The target is the Nop domain of nucleolar protein 56 from Schizosaccharomyces pombe.

Target sequence: VAPNLAELIGEMVGARLISHAGSLTNLSKCPASTVQILGAEKALFRALKTRGNTPKYGIIYHSSFIGKAGAKNKGRISRFLANKCSIASRIDNFSDAPTTAFGQVLRRQVEERLNFFDT

Starting minibinder sequence: SESPNEKMSRELKKFLNTPELKKLMKDSKREGISPNEFVSRFVKLIQKNEKKFAGKIEKFLRNLPVFDPGGTLEERAIDAAELSYAYLLKQ

Structure prediction before any mutation:
Amino acid sequence: VAPNLAELIGEMVGARLISHAGSLTNLSKCPASTVQILGAEKALFRALKTRGNTPKYGIIYHSSFIGKAGAKNKGRISRFLANKCSIASRIDNFSDAPTTAFGQVLRRQVEERLNFFDT
Amino acid sequence: SESPNEKMSRELKKFLNTPELKKLMKDSKREGISPNEFVSRFVKLIQKNEKKFAGKIEKFLRNLPVFDPGGTLEERAIDAAELSYAYLLKQ
Repeated sequence: VAPNLAELIGEMVGARLISHAGSLTNLSKCPASTVQILGAEKALFRALKTRGNTPKYGIIYHSSFIGKAGAKNKGRISRFLANKCSIASRIDNFSDAPTTAFGQVLRRQVEERLNFFDT
Repeated sequence: SESPNEKMSRELKKFLNTPELKKLMKDSKREGISPNEFVSRFVKLIQKNEKKFAGKIEKFLRNLPVFDPGGTLEERAIDAAELSYAYLLKQ
């Protein structure tokens, strides 16, 4: 189980990220830019082939944070959130008996960044 | 070959191997400070010593990798602090 990832982004979205990566260990190896677009690989491949715009998000779209962001800020918050997901997954994989303390800090940071963008 | 957690430990040990960060880790463990307070102290230390640590933090985050090229020094310091606190608890 990945308690900090789940605390940050929700159990369902966290589980989907882990499943898509294959394991928590595999997810914890991913750079933030990869986490950002997990689940949007078809769109990414298409953008690279056509030299078009890369996707802003994949599975993380389903977090409440992306829905709360204004349209022009969804890309920026997605990049920020993906970075925090990468941090959370690395901590969950690293810790012997992880608690949700880090996930709570990370979640607050995303919430504060959302509030900053709206002001 | 080296597991992801072995790599994490190696990179953290290397990154934290300065007098300032060693002192912060030692004091933080002794005082039992919260994650929030640790991050605050860590960021303040990095900001006070920006020239010494900006490159070190970037290298550390790149080697994992978890580096965000669009991020600020403060954001990178927060990321490094969170990982360092996980290391502190494992010690």

Every structure here, and every gain, loss or lack of change in binding, is computed rather than measured.

The first mutant changes the binder's serine 9 to alanine and asparagine 36 to glutamate. The original residues only graze the target, at Phe94 and Val105 respectively. Given both mutations, the expected binding is probably diminished, and the starting design remains the incumbent. Ala9 rests against target Phe94, while Glu36 brushes target Ala101 and Gln104. These contacts do not explain a loss.

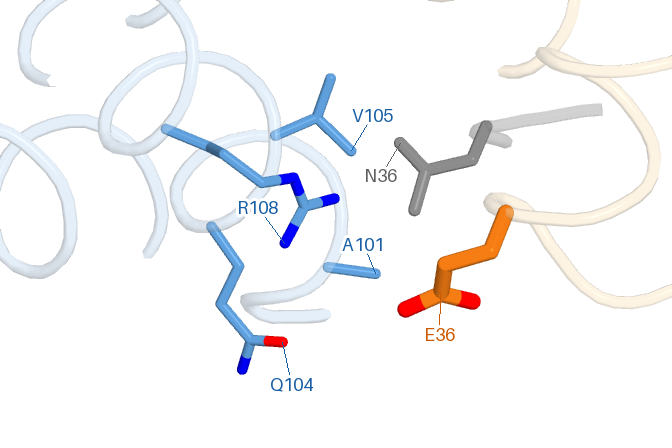
Asparagine 36 (gray) to glutamate (orange), with target Ala101, Gln104, Val105 and Arg108 in blue. Dashes in these pictures mark polar contacts in a single prediction; the text counts only contacts that most of the models share.

In a binder loop, the next mutant changes proline 65 to glycine and glycine 71 to glutamate. The proline's backbone hydrogen-bonds to target Arg90, and Gly71 skims target Arg79. The modelled interaction gains greatly in strength, and this mutant becomes the incumbent. Gly65 makes a backbone-to-backbone hydrogen bond with target Ala32, and the backbone of neighboring Val66 bonds to target Asn83. Glu71 lies against target Phe80 and forms a salt bridge with target Lys84. A more flexible backbone and a new charge pair may both help, but their contributions cannot be separated.

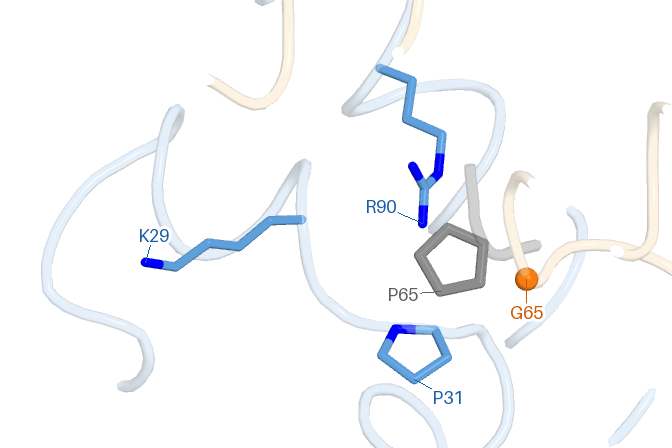
Proline 65 to glycine, with target Lys29, Pro31 and Arg90.

Changing methionine 8 to phenylalanine alters a side chain in the binder's first helix that lies against target Arg90 and Phe94. Placed in the incumbent, it leaves predicted binding about where it was and is not kept. The ring retains only the Phe94 contact, while binder Asp79 gains a hydrogen bond to target Gln109. Small gains and losses may cancel.

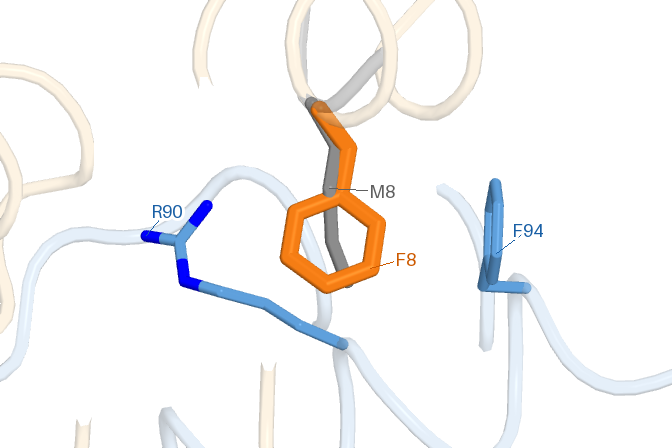
Methionine 8 to phenylalanine, beside target Arg90 and Phe94.

Asparagine 5 to leucine is paired with methionine 8 to leucine. The asparagine hydrogen-bonds to both backbone and side chain of target Asn93 and, like the methionine, touches target Phe94. The pair sharply decreases predicted affinity and is dropped. Leu8 preserves the methionine's contacts, but Leu5 keeps only target Phe94, and binder Lys90 loses its salt bridge to target Asp96. Since a leucine side chain cannot hydrogen-bond, position 5 is the likelier cause, though it is not tested alone.

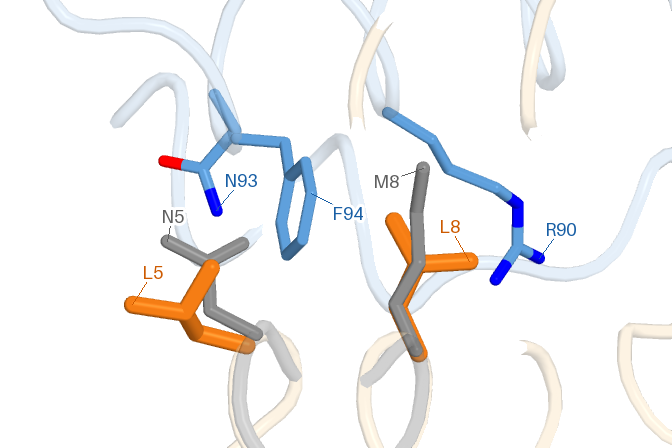
Asparagine 5 and methionine 8 to leucine, with target Arg90, Asn93 and Phe94.

Proline 4 to asparagine replaces a binder ring that sits against target Thr25 and Lys29. Computed binding strength seems far lower than for the incumbent, which stays. Asn4 hydrogen-bonds to target Ser28 and still meets Lys29, but binder Asn5 loses its bond to the backbone of target Asn93. The rigid proline may help hold its neighbor in place.

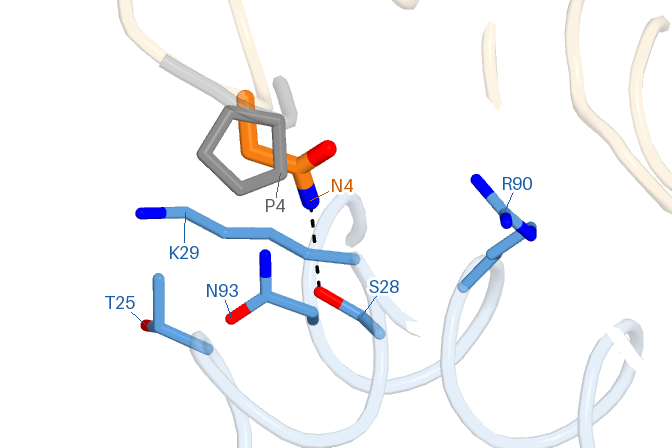
Proline 4 to asparagine, among target Thr25, Ser28, Lys29, Arg90 and Asn93.

Another mutant combines glycine 65 to tyrosine with aspartate 79 to tyrosine. The glycine bonds to the backbone of target Ala32; the aspartate, in the binder's fifth helix, pairs with target Lys84 and touches Ile87. Binding is expected to be greatly diminished, and both mutations are discarded. The binder cannot be placed on the target with confidence, so new contacts are unknown. Added bulk or the lost charge could be responsible.

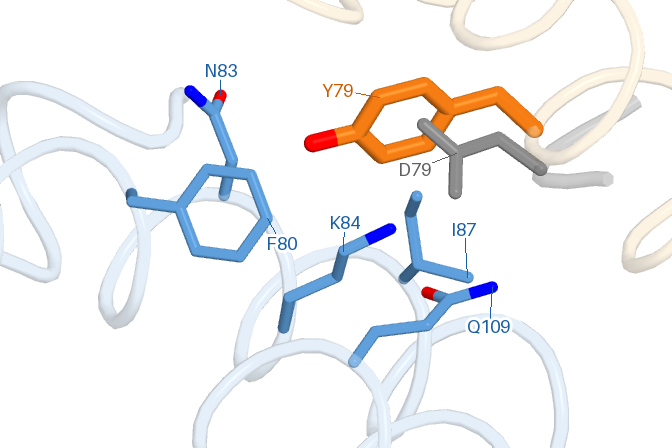
Aspartate 79 to tyrosine, with target Phe80, Asn83, Lys84, Ile87 and Gln109.

Glutamate 75 to aspartate shortens a side chain in the fifth helix that forms a salt bridge with target Arg113. The modelled interaction roughly keeps the strength of the incumbent, which is retained. Asp75 makes the same bridge, suggesting that charge matters more than reach here.

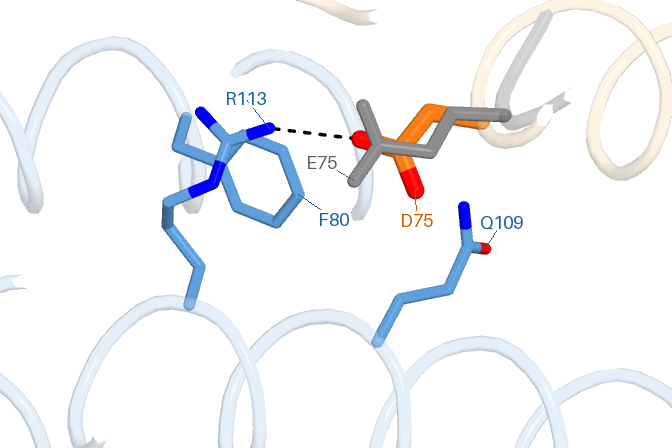
Glutamate 75 to aspartate, near target Phe80, Gln109 and Arg113.

Glycine 70 to tyrosine adds a ring where the binder loop lightly brushes target Arg79 and Arg113. In the incumbent, it leaves computed binding essentially unmoved and is not adopted. Tyr70 leans on target Arg79, while binder Val66 parts from target Ser86. There appears to be room for bulk, but little reward.

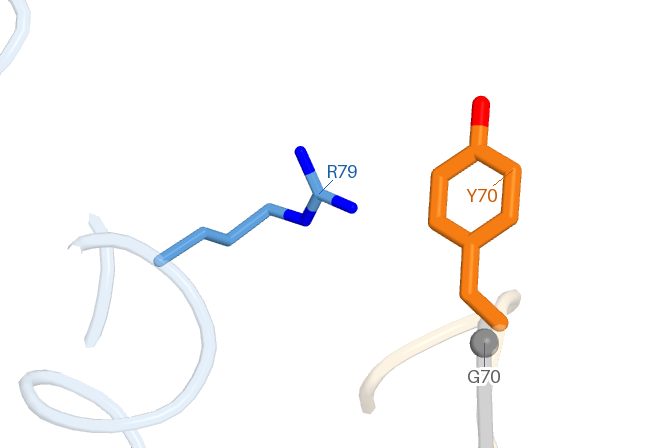
Glycine 70 to tyrosine, beside target Arg79.

Proline 4 to threonine again replaces the binder's contact with target Thr25 and Lys29. The change decreases predicted affinity, so proline stays. Thr4 meets target Ser28 and Lys29, and binder Asn5 fits less closely against target Asn93. Both substitutes for proline give up Thr25 and disturb Asn5, which supports a role for the ring in seating the first helix.

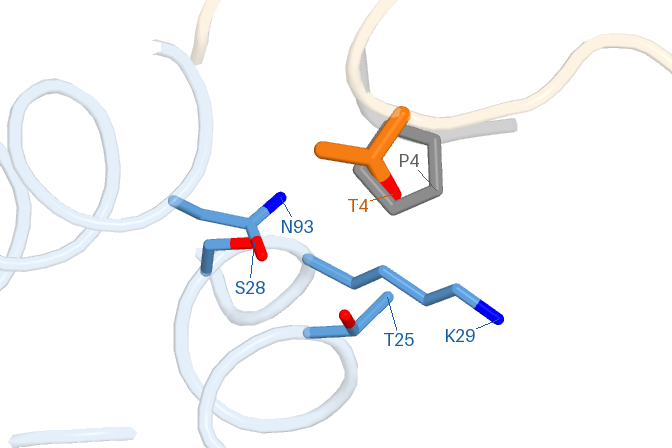
Proline 4 to threonine, with target Thr25, Ser28, Lys29 and Asn93.

Leucine 12 to isoleucine comes together with isoleucine 78 to threonine. Leu12, in the first helix, has no lasting contact with the target, and Ile78, in the fifth, grazes target Val105 and Gln109. Predicted binding strength seems slightly higher, and this mutant becomes the incumbent. Ile12 also lacks a stable contact, whereas Thr78 settles against target Gln109. A smaller, polar side chain may suit that glutamine, although this pair alone cannot assign the credit.

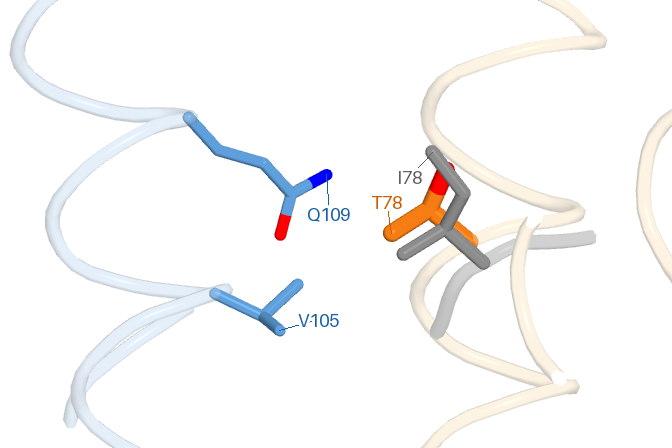
Isoleucine 78 to threonine, with target Val105 and Gln109.

Methionine 8 to phenylalanine now accompanies aspartate 79 to asparagine. The methionine touches target Arg90, Ile91 and Phe94, and the aspartate pairs with target Lys84 while resting on Ile87. Given these mutations, much weaker binding is expected, and neither is kept. Phe8 holds only target Phe94. Asn79 hydrogen-bonds to target Asn83 and Lys84, but that lysine loses its salt bridges to binder positions 71 and 79, gaining one to binder Glu82. Because Phe8 alone is neutral in the earlier incumbent, the missing charge at 79 is the likelier cause.

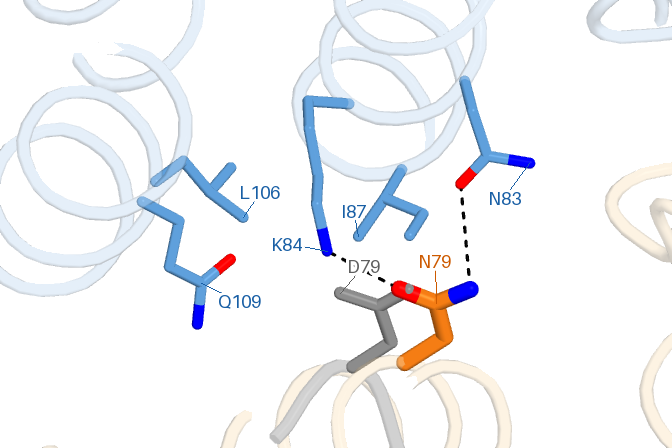
Aspartate 79 to asparagine, among target Asn83, Lys84, Ile87, Leu106 and Gln109.

Threonine 78 to isoleucine reverts the binder residue lying against target Gln109, with Ile12 left in place. The modelled interaction loses strength against the incumbent, so threonine stays. Ile78 again only skims target Val105 and Gln109; binder Leu83 loses target Ile91, and binder Ala86 and Leu89 lose target Phe102. This isolates a benefit of threonine in the present background, perhaps through better seating of the fifth helix.

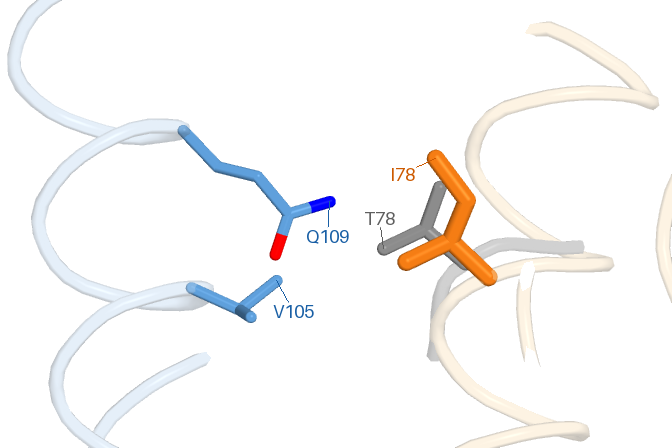
Threonine 78 to isoleucine, beside target Val105 and Gln109.

Methionine 8 to isoleucine is combined with glutamate 82 to leucine. The methionine contacts target Arg90, Ile91 and Phe94, while the glutamate, in the fifth helix, lies on target Phe102 and Val105. The pair does not appreciably alter predicted affinity, and the incumbent stands. Leu82 adds target Leu106, but Ile8 gives up target Ile91, and binder Asn5 loses its bond to the target backbone. Better nonpolar packing at one site may offset losses at the other.

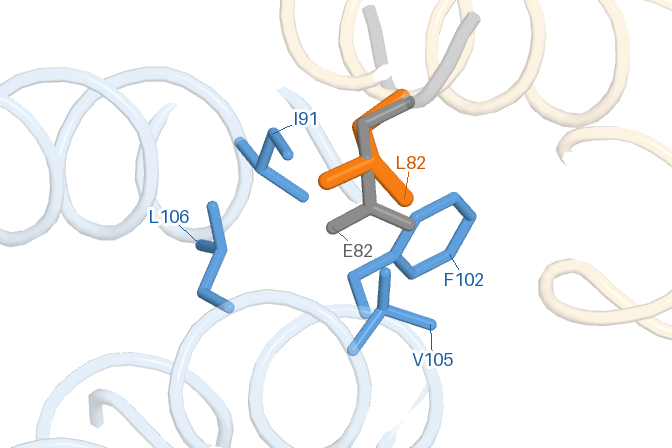
Glutamate 82 to leucine, with target Ile91, Phe102, Val105 and Leu106.

Serine 9 to tyrosine enlarges a residue in the first helix that just reaches target Phe94. Computed binding strength seems far lower than for the incumbent, and serine is retained. Tyr9 presses against Phe94, but binder Asn5 loses both that ring and its bond to the backbone of target Asn93, and binder Pro4 leaves target Thr25. Alanine here also adds packing in a mutant that fails to improve, so closer contact at this position may come at a cost elsewhere.

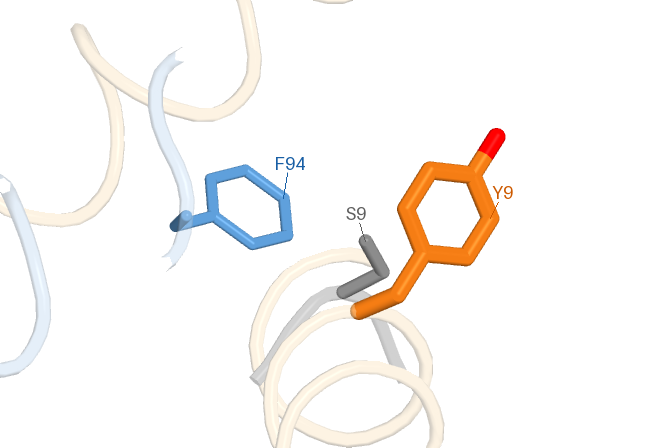
Serine 9 to tyrosine, next to target Phe94.

Proline 35 to leucine changes a residue in the binder's third helix that touches target Ala101. Placed in the incumbent, it shifts predicted binding favorably and is kept. Leu35 spans target Ala101, Phe102 and Val105. The longer hydrocarbon side chain probably covers more of this nonpolar patch, with no contacts sacrificed elsewhere.

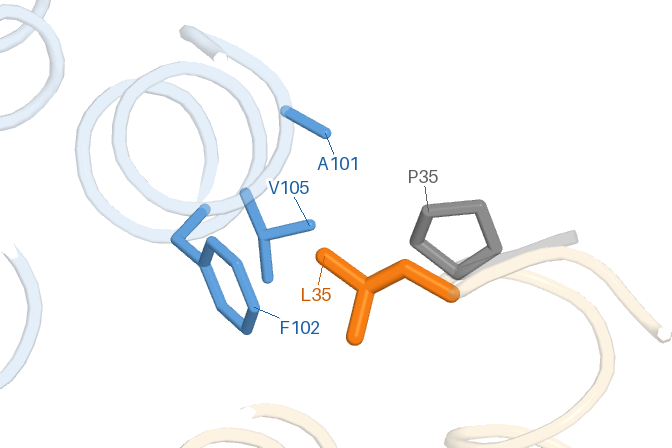
Proline 35 to leucine, with target Ala101, Phe102 and Val105.

The best design overall carries leucine 12 to isoleucine, proline 35 to leucine, proline 65 to glycine, glycine 71 to glutamate and isoleucine 78 to threonine. Its interface is confidently modelled, and it is predicted to bind far better than the start.

Final sequence: SESPNEKMSREIKKFLNTPELKKLMKDSKREGISLNEFVSRFVKLIQKNEKKFAGKIEKFLRNLGVFDPGETLEERATDAAELSYAYLLKQ

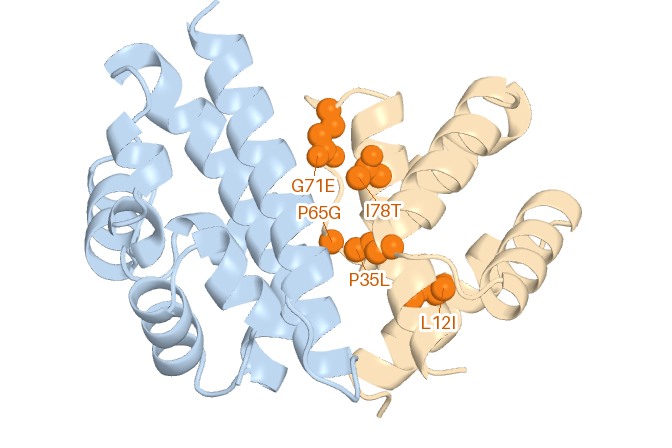
The final complex, with the target pale blue, the binder pale orange and the side chains that differ from the start as orange spheres.

The predictions favor a binder that meets this target's basic residues with acids: Glu71 and Asp79 for target Lys84, Asp68 for target Arg79, and either glutamate or aspartate at 75 for target Arg113. Glycine at 65 is favored in combination with Glu71, in a loop whose backbone bonds to the target. The target's nonpolar surface around Ile91, Ala101, Phe102 and Val105 suits leucine at binder position 35, alongside binder Leu83, Tyr85, Ala86 and Leu89, with threonine preferred to isoleucine at 78.

In the binder's first helix, the predictions favor proline at 4, a hydrogen-bonding asparagine at 5 and serine at 9, while position 8 accepts more than one hydrophobic side chain. They argue against removing the charge at 79, placing tyrosines at both 65 and 79, or adding contacts that pull binder Asn5 away from target Asn93.